Mutational analysis of a minibinder against a phage integrase Arm DNA-binding domain-containing protein

The target was a phage integrase Arm DNA-binding domain-containing protein from Escherichia coli.

Target sequence: MARPRKYKTNVPGLSPYFDKRNNKVYWRYRHPITGKNHGLGSIDQKLAETIAAEANSRLARQQMEQMLSLQEKIISDTGGSSTVTIFLNNYRKIQQERYENGEIKLNTLKQKAAPLRVFDERFGTRPLDAITVKDVVSVLEEYKARGHNRMGQIFRKVLIDVFREAQQTGDVPPGFNPAESAKKPQVRISRQRLTFDEWMMICKRQRSTVLT

Starting binder sequence: GADAKFDAVIADLEADDPEASDEERRFRRAMAGLVRQLKQVYRNARVLARQARSRKGKRQIRTLLRMGLEFVRAMGLGPEAEFERLVEEVEATM

Here is the predicted structure of the unmutated complex.
């Protein structure tokens, strides 16, 4: 009697073995690096999955720690100027620490995610100290062309802080901040004076809204 | 590109599976976190490869890339061939 669906698992390295002679399922865990099998016995599937998942997590964390250690050594041995990508790894750590210390709010931290991703994607391989005012303006003009000047203001504000942190860490010279030199995008906000026609349009929309 | 491949793996790991146990959910979230770190390792490796000048430095970067590929293989993280092509692309810049 076969029960393949009841013994199916998605946990890497874990496989069942059905012994027809005693109608028991045995679990085996295959070590992902050595390929060596470890018998777990005829135990509950959830327990076998827990054991295998914990083993996988431990091995994965160990491998990642080795990779990060080697990466740090490579960066140290290179000795060159940080690129945007490499500096942003450090910048994100700094911002997380500032949040944990109460220096910035969670919403401030979240607001930085998209601007940092754009900066990294666009200029990641560039030396940080080679980013120009023109580079920053090019991104702001793209926001302007899409009607997203609020995102342009946020992008500029975040990059000003990135380059301030870079000065503090020594990754750029003192006074180097190309984002600060870029003109602030103009945003039409609620405090701006409305034209009469715009005010009338708002009033008409409010009157046409179904109120409950 | 390369970011899309890592993001697809992360999205799959984070996908809601109503049949998954609490232990499996915890494992998948932990693994997604590690894949985010791997993504950043490969982004850094691309940058370091362009800067590499010495044979020692190039060898260290190849080692880092192969450790990342071994991680993908050992943990069963999606199509290995896509990650192999990513490694080959980075190595070609050195």
């Amino acid at each position: 009697m076969a029960r393949p669906r009841k013994y199916k698992t998605n946990v890497p390295g874990l496989s069942p073995y059905f012994d027809k002679r005693n109608n028991k399922v045995y679990w085996r865990y295959r070590h992902p690096i050595t390929g060596k099998n470890h018998g777990l016995g005829s135990i509950d599937q959830k327990l076998a999955e827990t054991i295998a998942a914990e083993a996988n997590s431990r091995l994965a964390r160990q491998q990642m720690e080795q990779m990060l250690s080697l990466q740090e050594k490579i960066i140290s041995d290179t000795g060159g100027s940080s690129t945007v990508t490499i500096f942003l790894n450090n910048y994100r750590k700094i911002q997380q620490e500032r949040y944990e210390n109460g220096e910035i709010k969670l919403n401030t931290l979240k607001q930085k995610a998209a601007p940092l991703r754009v900066f990294d994607e666009r200029f990641g391989t560039r030396p940080l100290d080679a980013i120009t005012v023109k580079d920053v303006v090019s991104v702001l003009e793209e926001y302007k062309a899409r009607g997203h000047n609020r995102m342009g203001q946020i992008f500029r504000k975040v990059l000003i802080d990135v380059f301030r942190e870079a000065q503090q860490t020594g990754d750029v010279p003192p006074g180097f901040n190309p984002a600060e030199s870029a003109k602030k995008p103009q945003v039409r906000i609620s405090r701006q004076r409305l034209t009469f026609d715009e005010w009338m349009m708002i009033c008409k929309r409010q009157r046409s809204t179904v109120l409950t | 590109g390369a970011d899309a491949k890592f993001d697809a793996v992360i999205a799959d790991l984070e996908a809601d599976d109503p049949e998954a146990s609490d232990e499996e959910r915890r494992f998948r979230r932990a693994m997604a976190g590690l894949v985010r770190q791997l993504k950043q390792v490969y982004r850094n490796a691309r940058v370091l490869a362009r800067q590499a000048r010495s044979r020692k430095g190039k060898r260290q970067i190849r080692t880092l890339l192969r450790m990342g590929l071994e991680f993908v293989r050992a943990m069963g993280l999606g199509p290995e061939a896509e990650f192999e092509r990513l490694v080959e692309e980075v190595e070609a810049t050195m």

All structures, contacts and outcomes described here were computed rather than measured.

1. The first candidate changed E to A at position 24 and L to P at position 38. Binder E24 had no stable contact, while L38 touched target M64 and M67. The pair gave a predicted loss against the start and was dropped. P38 reached only M64, and binder L34 lost target R61 and M64. Proline probably distorted the binder's second helix.

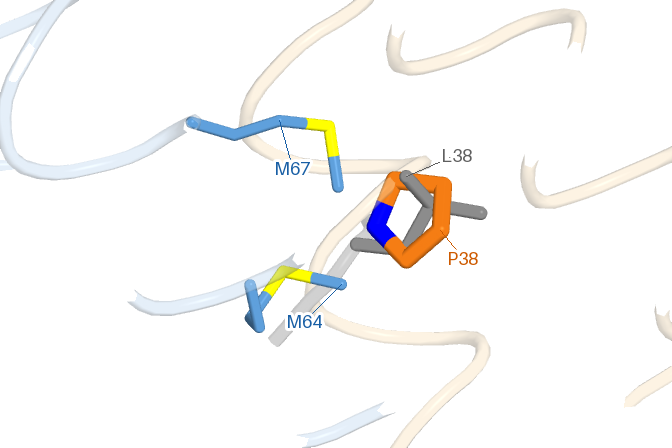
L to P at position 38 beside target M64 and M67, with the old side chain gray, the new one orange and target residues blue. Dashes in these pictures mark polar contacts in a single prediction; only those that persist from model to model count as bonds in the text.

2. T to M at position 63 was paired with G to W at position 68. Binder T63 lay against target L70, and G68 grazed target M67. Predicted binding was essentially unchanged, and neither was kept. M63 still met L70, and W68 rested on target M67, suggesting room for bulk but little reward.

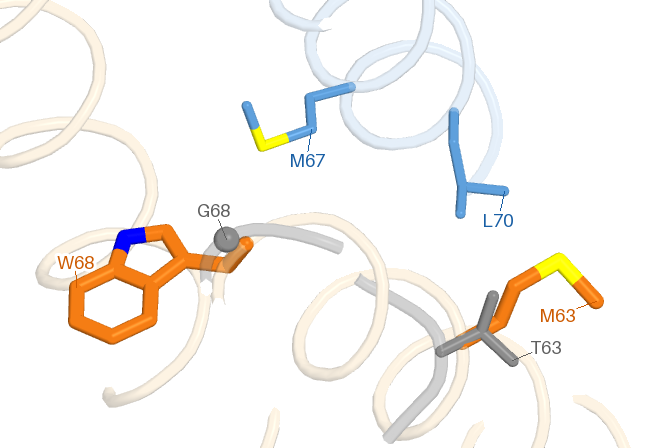
T to M at position 63 and G to W at position 68, with target M67 and L70.

3. This candidate combined Q to F at position 37 with L to V at position 48. Binder Q37 had touched target M64, and L48 target I74, I75 and I86. A large predicted loss ruled it out. The binder could not be placed reliably, so no new contacts could explain the result.

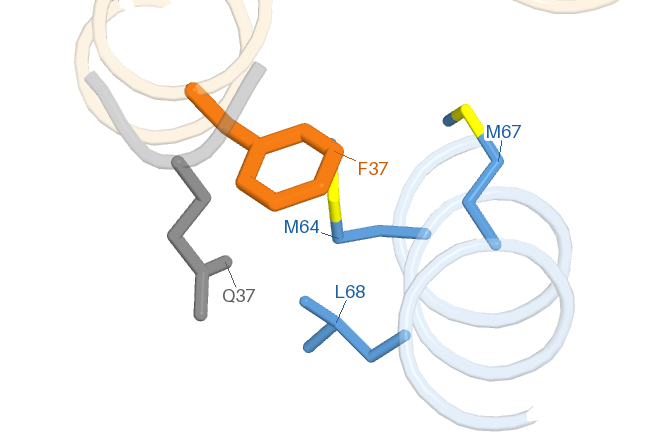
Q to F at position 37, overlaid on the earlier pose, with target M64, M67 and L68.

4. A to D at position 30 accompanied M to Y at position 75. Binder A30 had no consistent partner, and M75 touched target P32 and A60. A predicted gain made this the best design so far, and both mutations were carried forward. D30 formed a salt bridge with target R61. Y75 kept methionine's contacts, reached target N56, and hydrogen-bonded to Q63 and the A60 backbone. Either set of polar interactions could have been responsible.

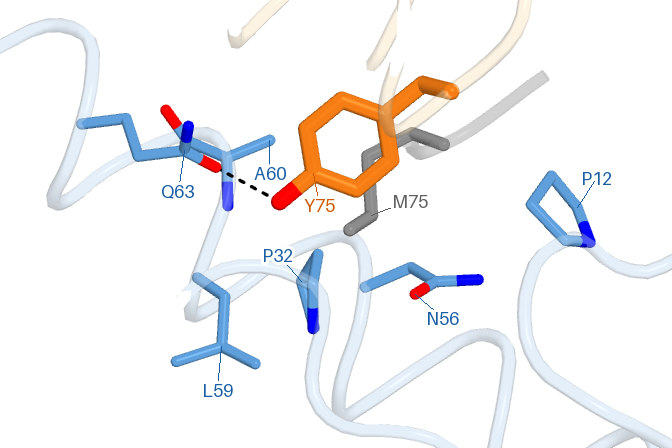
M to Y at position 75, with target P32, N56, A60 and Q63.

5. E to D at position 70 shortened a side chain that skimmed target P32, I33 and Q63. The prediction hardly moved, and E70 stayed. D70 made no lasting contact, suggesting that this peripheral position contributed little.

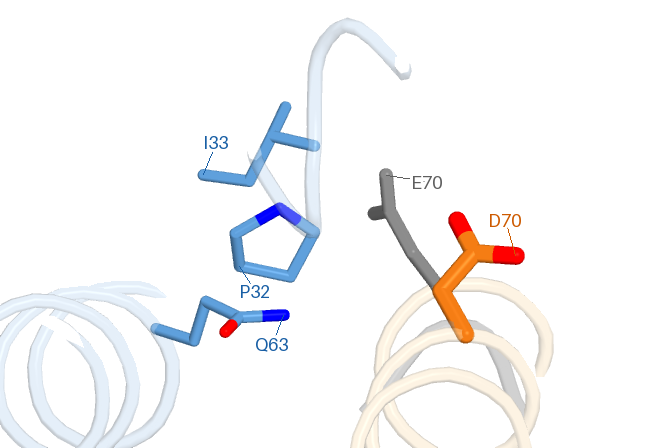
E to D at position 70, with target P32, I33 and Q63.

6. Next came E to D at position 23 and Y to Q at position 75. Binder E23 brushed target T50, while Y75 contacted target P32, N56, A60 and Q63. Neither gain nor loss was predicted, and the pair was set aside. D23 still brushed T50. Q75 touched N56 and A60 and hydrogen-bonded to the N56 backbone, perhaps compensating for the missing ring.

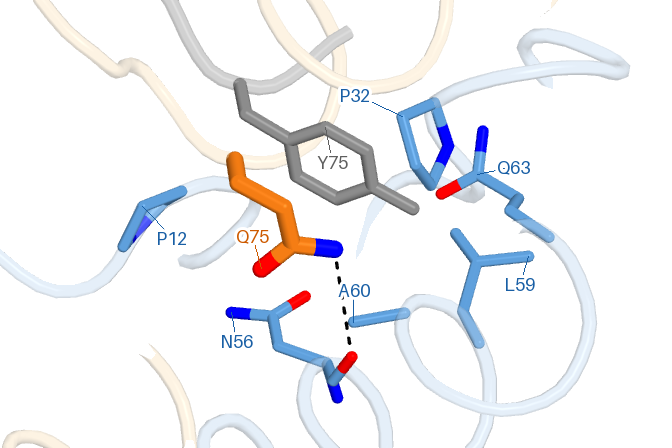
Y to Q at position 75, with target P32, N56, A60 and Q63.

7. Q to M at position 37 was combined with M to V at position 67. Binder Q37 rested on target M64, and binder M67 on target Q66 and M67. The candidate was level in predicted binding and was not adopted. Both replacements kept those partners, which probably explained the tolerance.

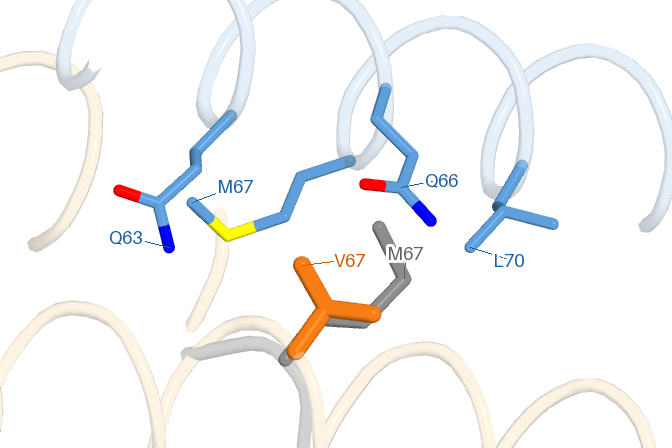
M to V at binder position 67, with target Q66 and M67.

8. The mutations were R to D at position 36 and F to L at position 71. Binder R36 lay against the like-charged target R117, and F71 touched target A60, Q63 and M67. Predicted binding stayed similar, and neither was retained. D36 lost contact with the target, while L71 kept A60 and Q63. Relief of repulsion may have offset reduced packing, or both may have mattered little.

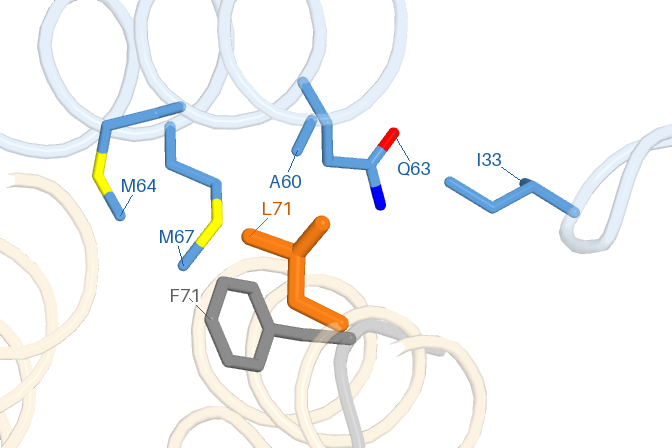
F to L at position 71, with target A60, Q63 and M67.

9. L to R at position 64 came with F to R at position 71. Binder L64 sat among target M67, L70, Q71 and I74, and F71 against target A60, Q63 and M67. The result was a predicted loss, and both were discarded. R64 hydrogen-bonded to target Q71 and the M67 backbone, while R71 bonded to target Q63 but left A60 and M67. The new bonds probably could not repay the cost of placing charges on a largely hydrophobic surface.

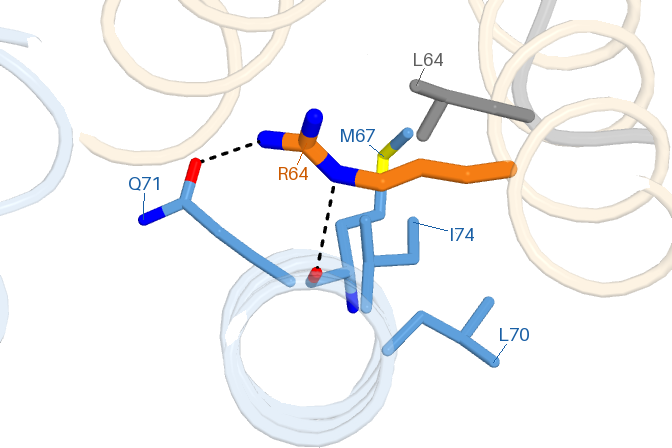
L to R at position 64, with target M67, L70, Q71 and I74.

10. N to I at position 44 replaced a residue that touched target Q71 and T125 and hydrogen-bonded to T83. No clear change was predicted, so N44 remained. I44 lay against target Q71 and N89, and binder R43 gained a salt bridge to target D120, possibly balancing the lost hydrogen bond.

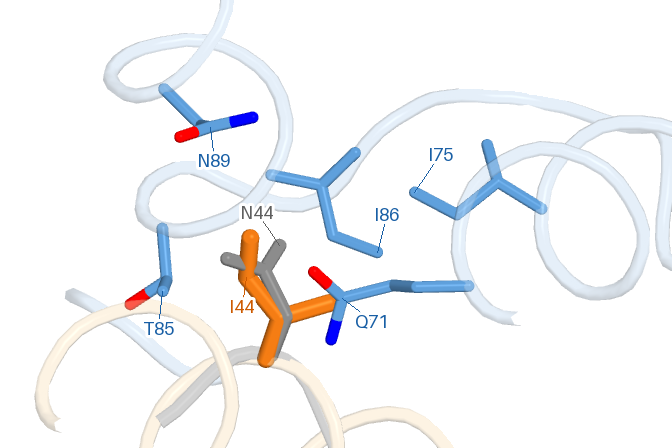
N to I at position 44, with the old binder overlaid on the new pose near target Q71 and N89.

11. This candidate carried V to L at position 41 and K to I at position 56. Binder V41 touched target L68 and made a backbone hydrogen bond with Q71, while K56 grazed target D77. The outcome was predicted to be neutral, and neither was kept. L41 preserved the bond and moved to target M67, apparently an even hydrophobic trade. I56 found no regular partner.

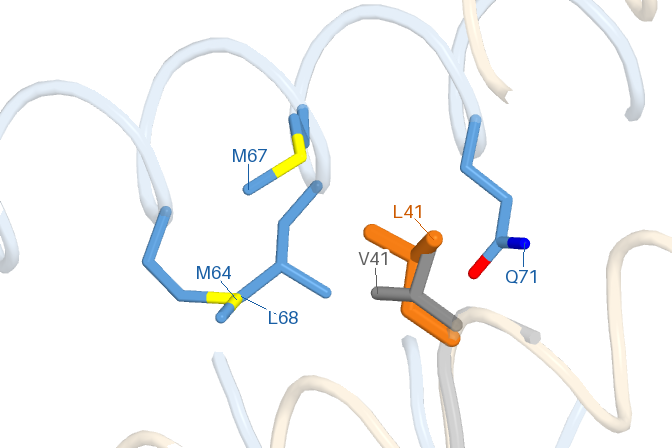
V to L at position 41, with target M67, L68 and Q71.

12. Q to F at position 37 was joined by Q to T at position 40. Binder Q37 touched target M64, while Q40 met target T85 and D120 and hydrogen-bonded to E121. A predicted loss followed, and the pair was dropped. The binder shifted, placing F37 on target M67, L68 and Q71, and T40 on target T85 and I86. The ring's bulk or the missing hydrogen bond may have unsettled the fit.

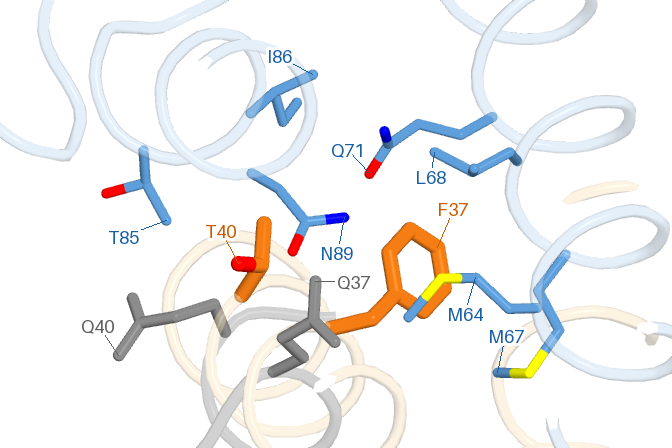
Q to F at position 37 and Q to T at position 40, with target M64, L68, T85 and I86.

13. R to Q at position 36 removed a positive charge lying against target R117. Predicted binding held steady, and the mutation was not taken forward. Q36 only skimmed target R117 and E121, suggesting that the like-charge pairing had carried little net cost.

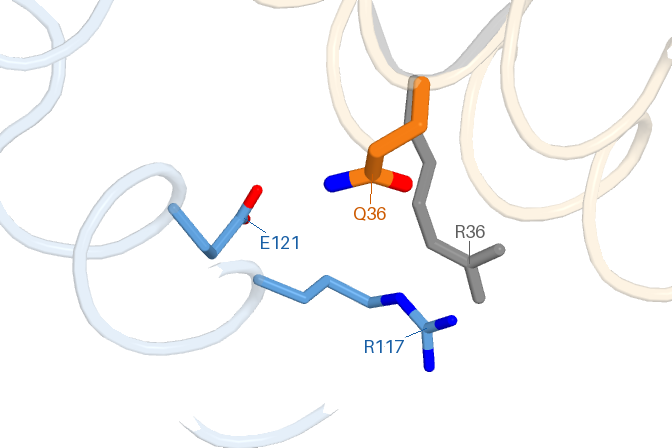
R to Q at position 36, with target R117 and E121.

14. E to H at position 23 was tested with L to Y at position 34. Binder E23 grazed target T50, and L34 contacted target A60, R61 and M64. With no appreciable predicted change, both were left behind. H23 remained marginal, and Y34 kept A60 and R61, which apparently sufficed without M64.

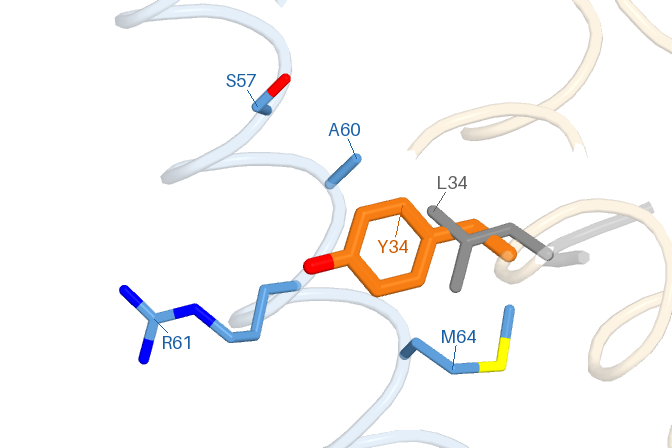
L to Y at position 34, with target A60, R61 and M64.

15. Y to Q at position 75 was made alone, removing the ring that met target P32, N56, A60 and Q63. The prediction was about the same, and Y75 stayed. Q75 again touched N56 and A60 and bonded to the N56 backbone. The predicted gain in candidate 4 therefore probably reflected binder D30, or hydrogen bonding that either residue at position 75 could supply.

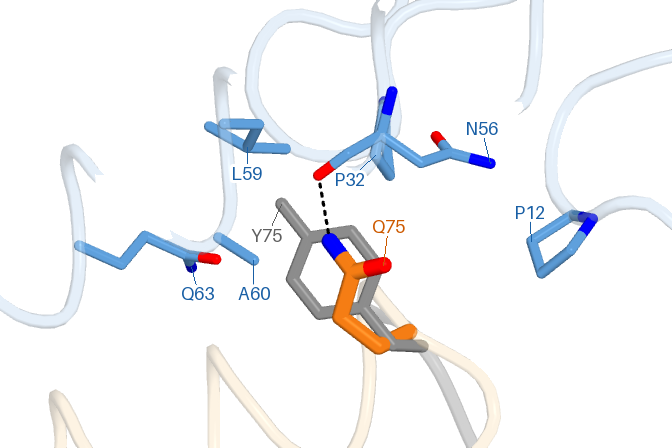
Y to Q at position 75, with target P32, N56, A60 and Q63.

16. Q to W at position 37 was paired with V to T at position 41. Binder Q37 had contacted target M64, and V41 target L68 and Q71. The predicted loss was large, and the candidate was rejected. In a displaced pose, W37 touched target M64, L68 and N89, T41 touched target M67, and binder M31 and L34 lost contacts. Every candidate with an aromatic residue at position 37 had lost ground, suggesting crowding, although each carried a second mutation.

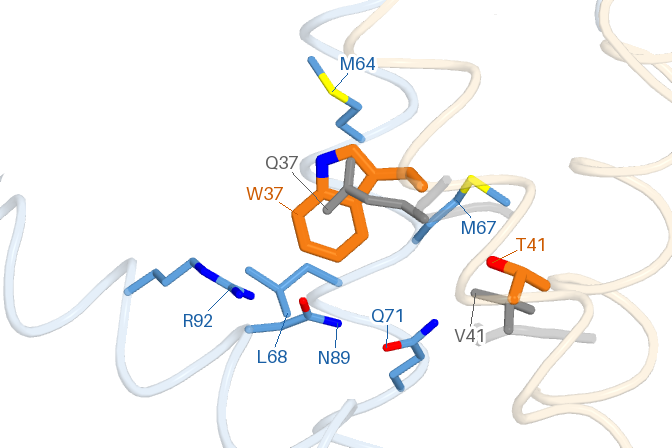
Q to W at position 37 and V to T at position 41, with target M64, M67, L68 and N89.

17. G to T at position 57 added a side chain where the binder had no persistent contact. It produced a large predicted gain and became part of the best design so far. T57 rested against target T78, and binder R43 gained a salt bridge to target E121. Threonine probably extended packing along the target helix, and replacing flexible glycine may also have steadied the binder's third helix.

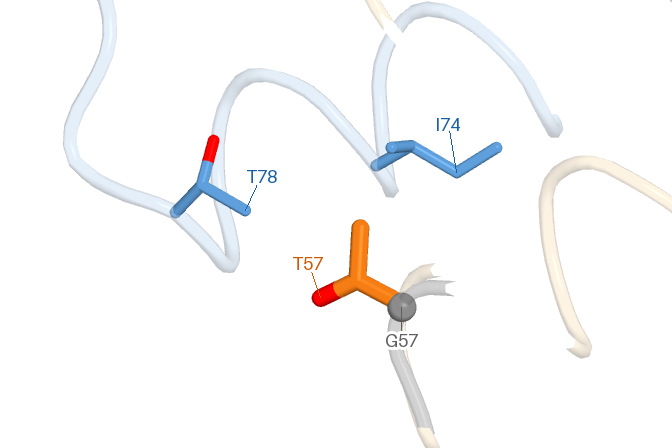
G to T at position 57, with target I74 and T78.

18. F to Y at position 27 was combined with V to I at position 87. Binder F27 touched target A53, while V87 had no stable target contact. The pair brought a predicted gain over candidate 17 and was kept. Y27 reached target A53 and N56, and binder D30 added a hydrogen bond to target S57. I87 stayed out of contact, making Y27 the likelier cause, though it was not tested alone.

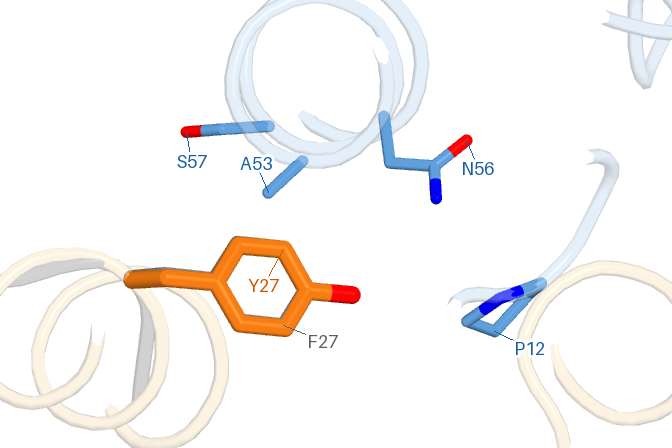
F to Y at position 27, with target A53, N56 and S57.

Candidate 18 was the best overall, carrying Y27, D30, T57, Y75 and I87. It showed a large predicted gain over the start and a confidently modelled interface.

Final binder sequence: GADAKFDAVIADLEADDPEASDEERRYRRDMAGLVRQLKQVYRNARVLARQARSRKTKRQIRTLLRMGLEFVRAYGLGPEAEFERLIEEVEATM

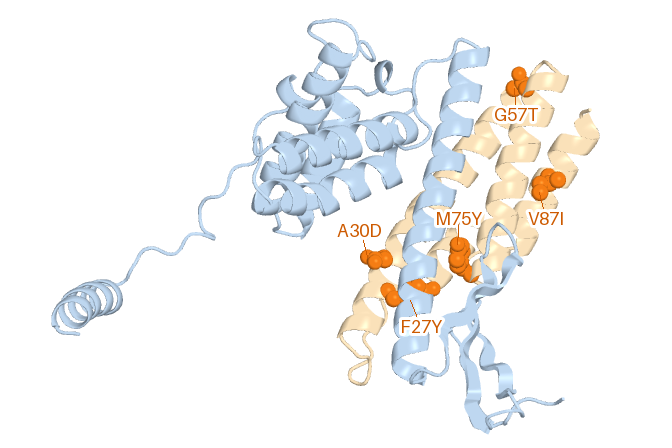
The final complex, with the target pale blue, the binder pale orange and side chains differing from the start as orange spheres.

Overall, the predictions favored a binder whose second and third helices laid hydrophobic side chains, notably at positions 34, 38, 41, 48, 64 and 71, along the target helix from A60 to I75. Around this core, the best-supported choice was threonine at binder position 57, facing target T78. Paired mutations also pointed to aspartate at position 30 opposite target R61, tyrosine at 27 near target A53 and N56, and a hydrogen-bonding tyrosine or glutamine at 75. Binder positions 23, 36, 44, 63, 67 and 70 tolerated the substitutions tried. The predictions disfavored candidates with proline at 38, arginines at 64 and 71, or an aromatic residue at 37 alongside valine at 48 or threonine at 40 or 41, although none of these mutations was isolated.